Researcher: The target is a UPF0033 domain-containing protein from Actinomycetes.

Target sequence: MGGRRAVTTVDARGLRCPAPVIRLARAAADAPPGTELTVLATDPAAVHDVPAWARMRGHEMVSATEQDGVHSLTVRTHA

Starting nanobody, numbered sequentially along the chain: QVQLQESGGGLVQAGGSLRLSCAASGNTSSLSITGWYRQAPGKEREFVAGIFRSYSELADSVKGRFTISRDNAKNTVYLQMNSLKPEDTAVYYCAADGRSGPFLYWGQGTQVTVSS

Predicted starting complex, target first:
Amino acid sequence: MGGRRAVTTVDARGLRCPAPVIRLARAAADAPPGTELTVLATDPAAVHDVPAWARMRGHEMVSATEQDGVHSLTVRTHA
Amino acid sequence: QVQLQESGGGLVQAGGSLRLSCAASGNTSSLSITGWYRQAPGKEREFVAGIFRSYSELADSVKGRFTISRDNAKNTVYLQMNSLKPEDTAVYYCAADGRSGPFLYWGQGTQVTVSS
Repeated sequence: MGGRRAVTTVDARGLRCPAPVIRLARAAADAPPGTELTVLATDPAAVHDVPAWARMRGHEMVSATEQDGVHSLTVRTHA
Repeated sequence: QVQLQESGGGLVQAGGSLRLSCAASGNTSSLSITGWYRQAPGKEREFVAGIFRSYSELADSVKGRFTISRDNAKNTVYLQMNSLKPEDTAVYYCAADGRSGPFLYWGQGTQVTVSS
């Protein structure tokens, strides 16, 4: 029963680059390894920047979806 | 198609400073990230600092002692290392990301040795 129960969502809608990555990075710094974090962003630069940040830090890009102009970008923090 | 050359490493006493440079050549317009990583003998490579677009980040272990900067005219990224400690001893690698990722280009590394 100890699976992932809390998915942390980081709201960065309406913010311009680099704010979505800054908020995601802050959340990741406080998270244990293996934590899934989702950033919500409306700046299209986030679609490129979040995966680039994940590669830089060695995190896993889990998913990228879009609905009504809102990008949901999910990473899993690395051990 | 992209070549990275690190320089600026060497032997320094604890408390001293070094400035590492990462000069990029070739098709540098395709690059979007430059980062510094280090590896001490018997340890895994670890992130030190990175810079891309309008974002930069330092590892917690070096925050307040190291800074990262970029000179776009020279296609060069710098790592200024102050207040060096023996635990900073490592080979420092520069890496840069291509826009079509998920690939990092790596330099050959430069040795930093901090004596107590």

Modeller: The structures and binding effects are all computed predictions, so they may be mistaken.

Researcher: The first round puts tyrosine in place of Pro102, in the nanobody's CDR3. What happens?

Modeller: The mutation is predicted to be deleterious. Proline rests against the target's Arg55, but the tyrosine variant has no reliable pose, so its contacts can't explain why. The starting design remains the template.

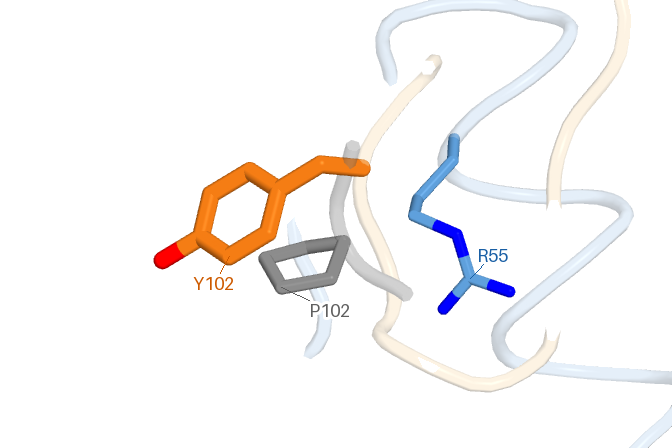
Tyrosine in place of Pro102 beside target Arg55, with the old side chain gray, the new one orange and target residues blue. In every panel, a dashed line is a polar contact in that particular model; some don't hold up in repeat predictions, and the text doesn't count them.

Researcher: What about tryptophan in place of Phe52 in CDR2, with tyrosine in place of Arg99 in CDR3?

Modeller: The pair scores below the template. Phenylalanine touches the target's Asp49, Trp53 and Met56, whereas tryptophan lies against Cys17, Pro18, Val21 and Asp49, hydrogen bonding to the last. Tyr99 leans on the target's His48, which arginine only grazes. New contacts don't guarantee a gain, and either mutation could be responsible.

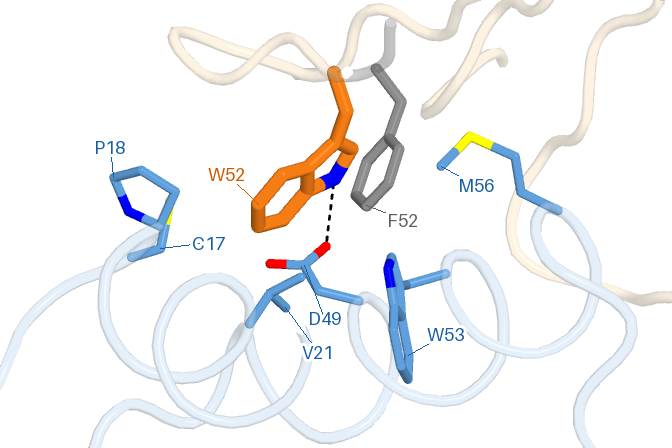
Tryptophan in place of Phe52, with target Cys17, Pro18, Val21, Asp49, Trp53 and Met56.

Researcher: And leucine in place of Phe52, alone?

Modeller: Predicted affinity is higher, and this becomes the template. Leucine gives up the ring's contacts with the target's Trp53 and Met56, keeps Asp49 and picks up Val21. A smaller, aliphatic side chain may fit more comfortably between those helical residues.

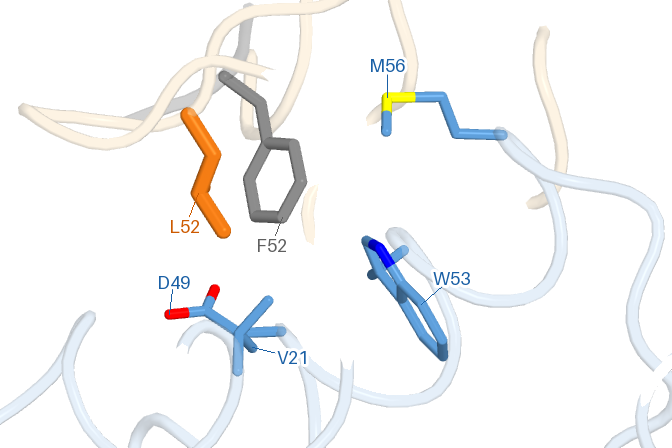
Leucine in place of Phe52, with target Val21, Asp49, Trp53 and Met56.

Researcher: Suppose arginine goes in place of Leu52.

Modeller: That is predicted to destabilize the complex greatly. Leucine sits against the target's Val21 and Asp49, while the arginine variant can't be placed with confidence. Despite the nearby aspartate, a long, charged side chain probably suits this largely nonpolar spot poorly.

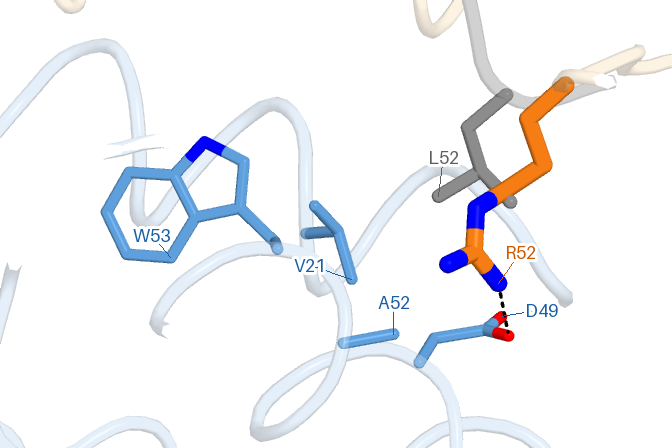
Arginine in place of Leu52, with target Val21, Asp49, Ala52 and Trp53.

Researcher: How does phenylalanine in place of Leu52 fare with glycine in place of Pro102?

Modeller: It scores below the template. The ring adds the target's Cys17 and Pro18 to leucine's contacts, but the binder's Tyr55 loses Pro18. Glycine, like proline here, only brushes the target's Arg55. The result agrees with the earlier preference for leucine, though a more flexible CDR3 could also contribute.

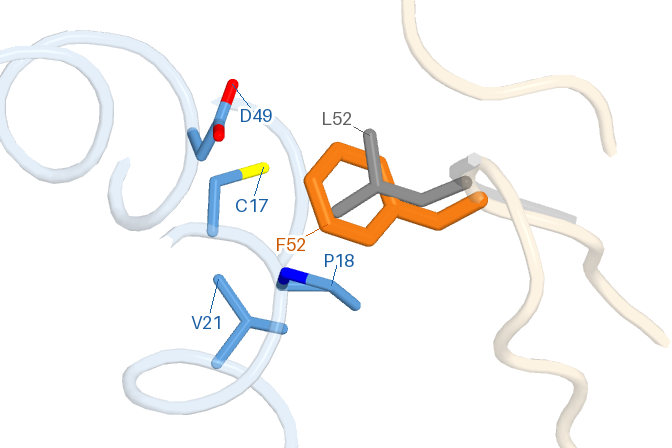
Phenylalanine in place of Leu52, with target Cys17, Pro18, Val21 and Asp49.

Researcher: Next come phenylalanine in place of Tyr55 and tyrosine in place of Leu58, both in CDR2.

Modeller: Together they are predicted to be beneficial, and both enter the template. Phenylalanine covers the same nonpolar target patch as tyrosine: Pro18, Val21, Ile22 and Ala25. Neither residue at binder position 58 makes a lasting contact. Elsewhere, the binder's Leu52 gains the target's Trp53, while the binder's Ile33 loses Ala52 and Met56. These shifts don't clearly explain the gain.

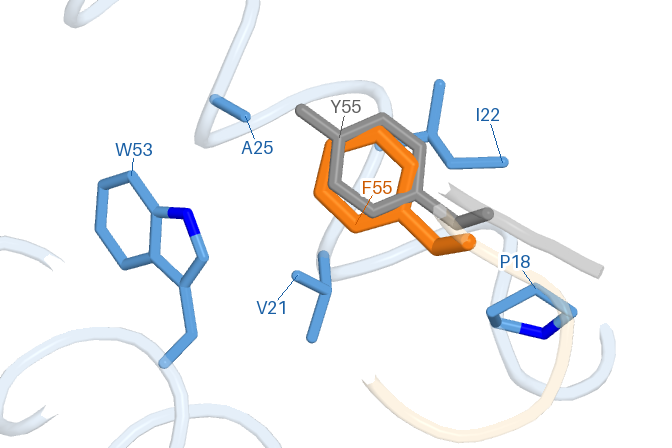
Phenylalanine in place of Tyr55, with target Pro18, Val21, Ile22, Ala25 and Trp53.

Researcher: What if tyrosine goes back in place of Phe55?

Modeller: The reversal is predicted to be neutral, so phenylalanine stays. Both rings cover the same target residues, and the hydroxyl seems unimportant. That points to the binder's Tyr58 as the source of the previous gain, perhaps through an indirect effect on the loop.

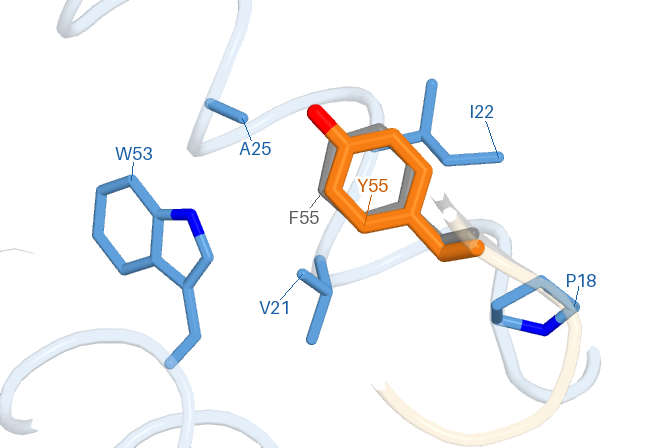
Tyrosine in place of Phe55, with target Pro18, Val21, Ile22, Ala25 and Trp53.

Researcher: And leucine in place of Phe55?

Modeller: Predicted affinity is much lower. Leucine holds the target's Val21 and Ile22 but no longer reaches Pro18 or Ala25, and the binder's Leu52 slips off Val21 and Trp53. The binder's Ile33 regains some packing, evidently without compensating. This patch seems to need the breadth of an aromatic ring.

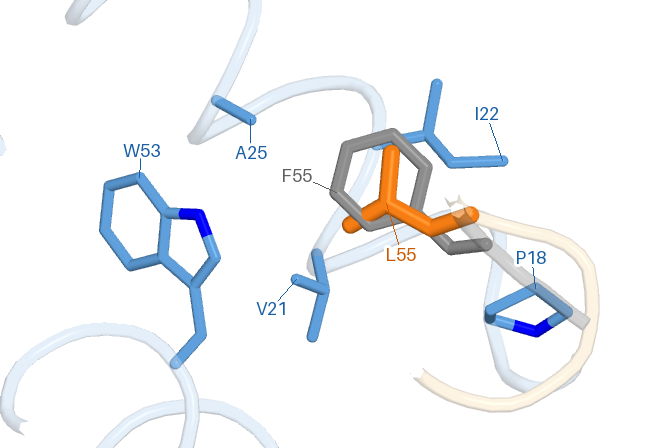
Leucine in place of Phe55, with target Pro18, Val21, Ile22, Ala25 and Trp53.

Researcher: In CDR3, what comes of serine in place of Arg99 and arginine in place of Phe103?

Modeller: The pair is predicted to stabilize the complex and is carried into the template. Serine settles against the target's His48, where arginine has no stable contact. Binder position 103 only skims the target's Arg55 either way. The binder's Ile33 now packs against Ala52, Trp53 and Met56, though CDR2 sheds some contacts. A small residue at 99 may let the loop sit closer, but this round can't separate the mutations.

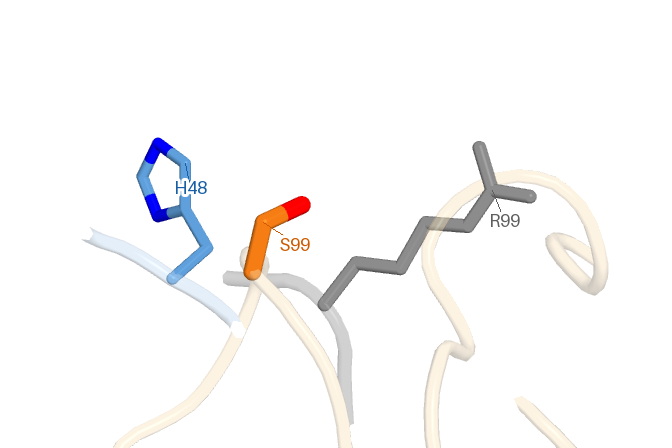
Serine in place of Arg99, with target His48.

Researcher: Now take aspartate in place of Glu57 in CDR2, with glutamate in place of Gly101 in CDR3.

Modeller: That combination is predicted to be deleterious. Aspartate keeps glutamate's hydrogen bond to the target's Trp53 and its salt bridge with Arg57. Glu101 loses the backbone hydrogen bond that glycine makes to the target's Arg55. The binder's Leu52, Ala95 and Asp97 also lose packing against Val21, Met56 and Arg55, respectively. Either mutation might be the cause.

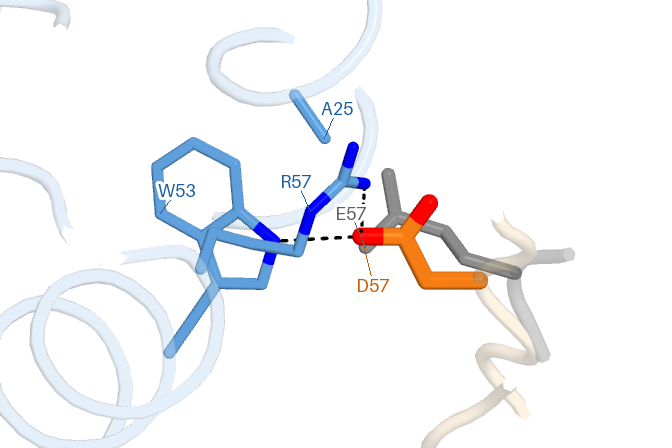
Aspartate in place of Glu57, with target Ala25, Trp53 and Arg57.

Researcher: What does methionine in place of Thr34 do in CDR1?

Modeller: Predicted affinity is about unchanged, and threonine stays. Both side chains have only marginal contact with the target's Met56, so the extra length appears to add nothing.

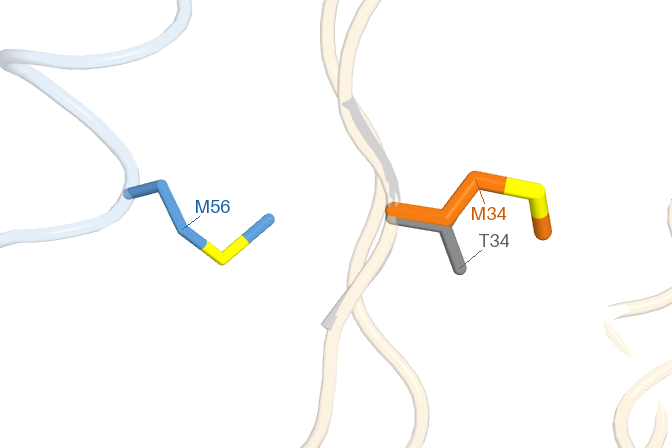
Methionine in place of Thr34, with target Met56.

Researcher: How about arginine in place of Ser99 and lysine in place of Pro102?

Modeller: This variant scores below the template. Arginine loses serine's contact with the target's His48, and lysine loses proline's light touch on Arg55. The binder's Ala95 and Leu104 also come away from the target's Met56. Added positive charge near Arg55 might be unfavorable, or the loop may simply sit less well.

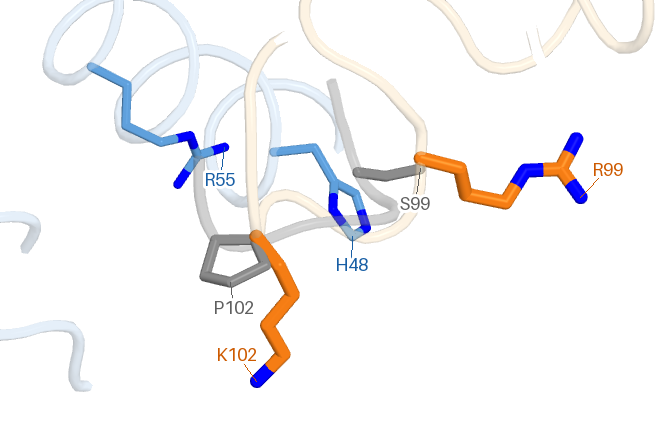
Arginine in place of Ser99 and lysine in place of Pro102, with target His48 and Arg55.

Researcher: What if methionine in place of Thr34 accompanies aspartate in place of Glu57?

Modeller: Predicted affinity is lower. Methionine again hardly meets the target's Met56, and aspartate preserves the bonds to Trp53 and Arg57, but the binder's Ala95 loses Met56. Since methionine alone is neutral, aspartate is the likelier cause.

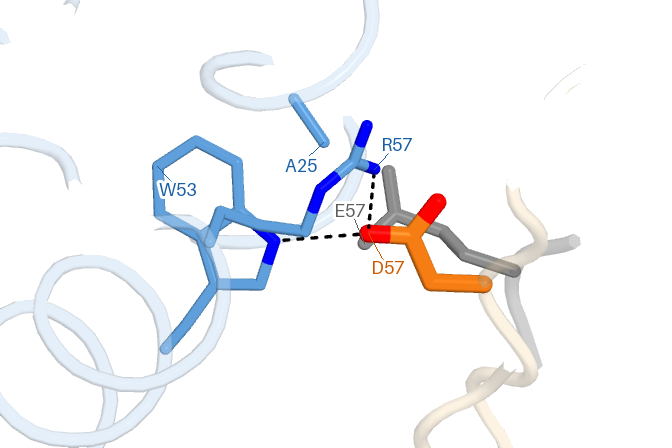
Aspartate in place of Glu57, with target Ala25, Trp53 and Arg57.

Researcher: And methionine in place of Thr34 with lysine in place of Pro102?

Modeller: These are predicted to be neutral, leaving the template as it is. Like the residues they replace, they only graze the target's Met56 and Arg55, respectively. Lysine seems tolerable, which suggests that Arg99 accounts for the drop when those two are paired.

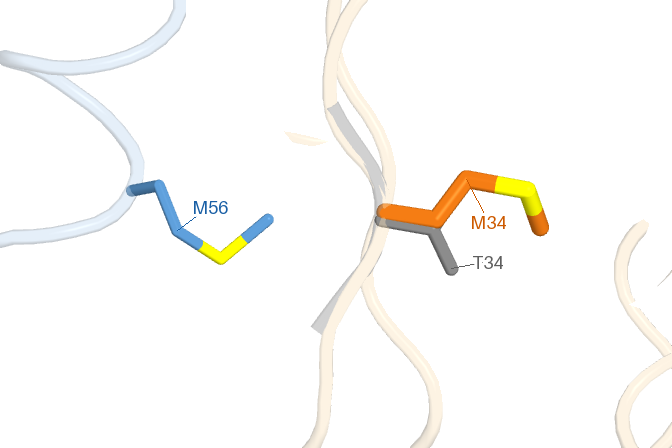
Methionine in place of Thr34, with target Met56.

Researcher: What follows from threonine in place of Gly98 and lysine in place of Ser99, both in CDR3?

Modeller: They are predicted to destabilize the complex. Threonine loses glycine's backbone hydrogen bond to the target's Arg55, while lysine trades serine's packing against His48 for a backbone hydrogen bond to it. The binder's Tyr37, Ala95 and Leu104 all stop packing against the target's Met56. That loosening may be the cost, though it can't be assigned to one mutation.

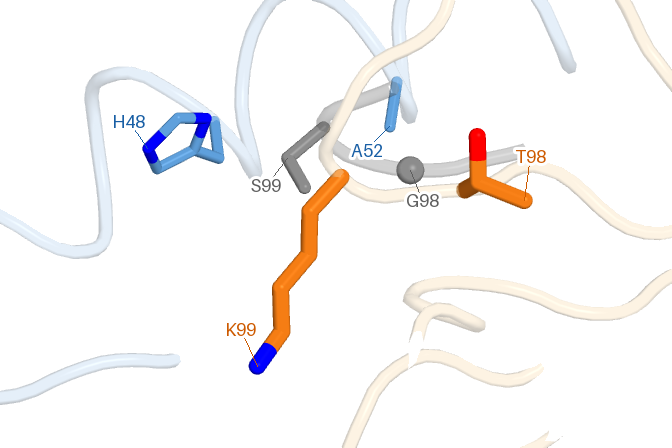
Lysine in place of Ser99 and threonine in place of Gly98, with target His48 and Ala52.

Researcher: What about aspartate in place of Glu57 by itself?

Modeller: It scores far below the template. The hydrogen bond to the target's Trp53 and the salt bridge with Arg57 survive, yet the binder's Leu52, Ala95 and Asp97 lose their packing against Val21, Met56 and Arg55. Aspartate is one carbon shorter, so keeping those bonds may pull the binder out of position. All the aspartate variants lose the contact with Met56 at binder Ala95, although the contacts don't explain why this one falls furthest.

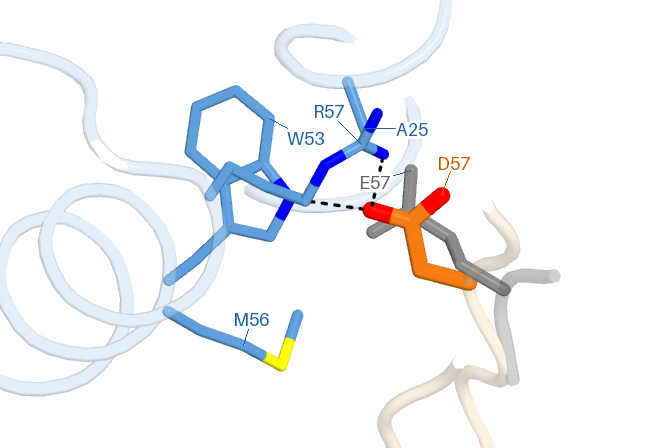
Aspartate in place of Glu57, with target Ala25, Trp53, Met56 and Arg57.

Researcher: Consider tryptophan in place of Glu57 with leucine in place of Gly98.

Modeller: The pair is predicted to be strongly deleterious, and no trustworthy pose emerges. In the template, glutamate bonds to the target's Trp53 and Arg57, and glycine's backbone to Arg55. Tryptophan can't form a salt bridge and both replacements add bulk, but these explanations remain guesses.

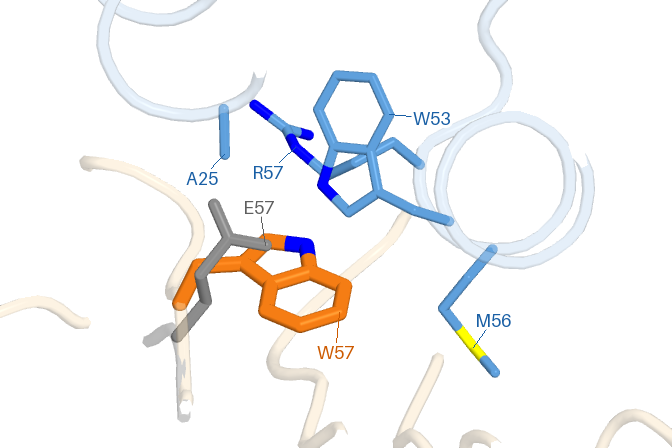
Tryptophan in place of Glu57, with target Ala25, Trp53, Met56 and Arg57.

Researcher: And isoleucine in place of Leu52 with arginine in place of Gly98?

Modeller: The variant scores about level with the template and isn't kept. Isoleucine exchanges leucine's contacts with the target's Val21 and Asp49 for Ala52, Trp53 and Met56, which the binder's Ile33 gives up. Arginine loses glycine's backbone hydrogen bond to the target's Arg55. That bond may be dispensable, or the mutations may offset each other.

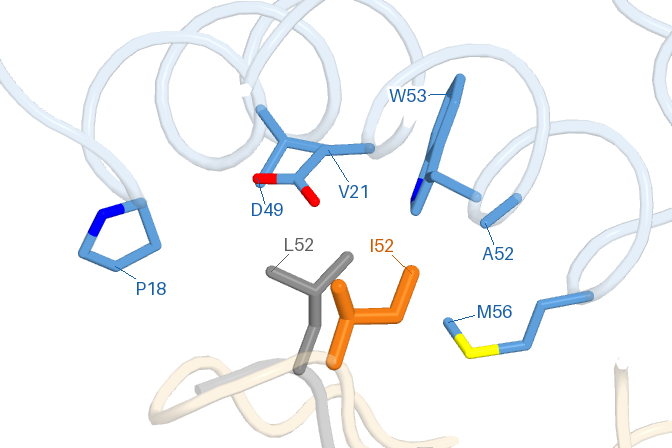
Isoleucine in place of Leu52, with target Pro18, Val21, Asp49, Ala52, Trp53 and Met56.

Researcher: Which design comes out best overall?

Modeller: The one carrying Leu52, Phe55, Tyr58, Ser99 and Arg103. It scores far above the starting nanobody, with a confidently predicted interface.

Its sequence is: QVQLQESGGGLVQAGGSLRLSCAASGNTSSLSITGWYRQAPGKEREFVAGILRSFSEYADSVKGRFTISRDNAKNTVYLQMNSLKPEDTAVYYCAADGSSGPRLYWGQGTQVTVSS

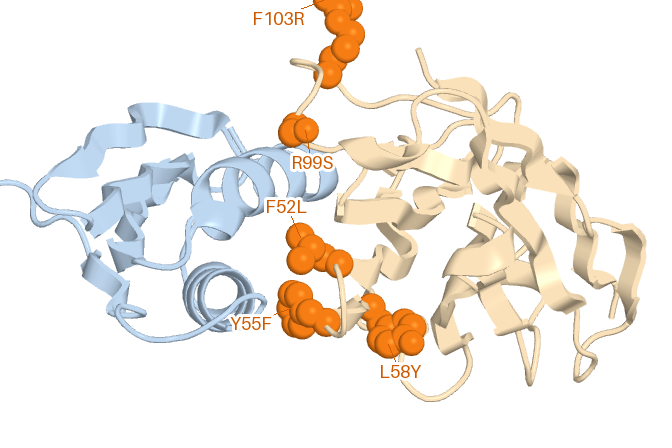
The whole final complex, with the target pale blue, the binder pale orange and side chains that differ from the start as orange spheres.

Researcher: What does this target want from a binder?

Modeller: The predictions favor an aromatic ring at binder position 55, spanning the target's Pro18, Val21, Ile22 and Ala25, and a medium-sized aliphatic residue at 52, leucine or possibly isoleucine. They also favor keeping the target's Met56 enclosed by the binder's Ile33, Tyr37, Phe47, Ala95 and Leu104.

Around that core, the binder's Arg53, Glu57 and Asp97 form salt bridges with the target's Asp49, Arg57 and Arg55, respectively. Only Glu57 is varied, and its length appears to matter as well as its charge. In CDR3, the favored design has a small serine at 99 against the target's His48, and glycines at 98 and 101 whose backbones bond to Arg55. Binder Tyr58 seems worth keeping despite making no steady contact.

In the binder, the predictions argue against arginine or aromatic rings at 52, leucine at 55, aspartate at 57 and tyrosine at 102. Less certainly, because they appear only in pairs, they also disfavor tryptophan at 57 and long basic side chains at 99.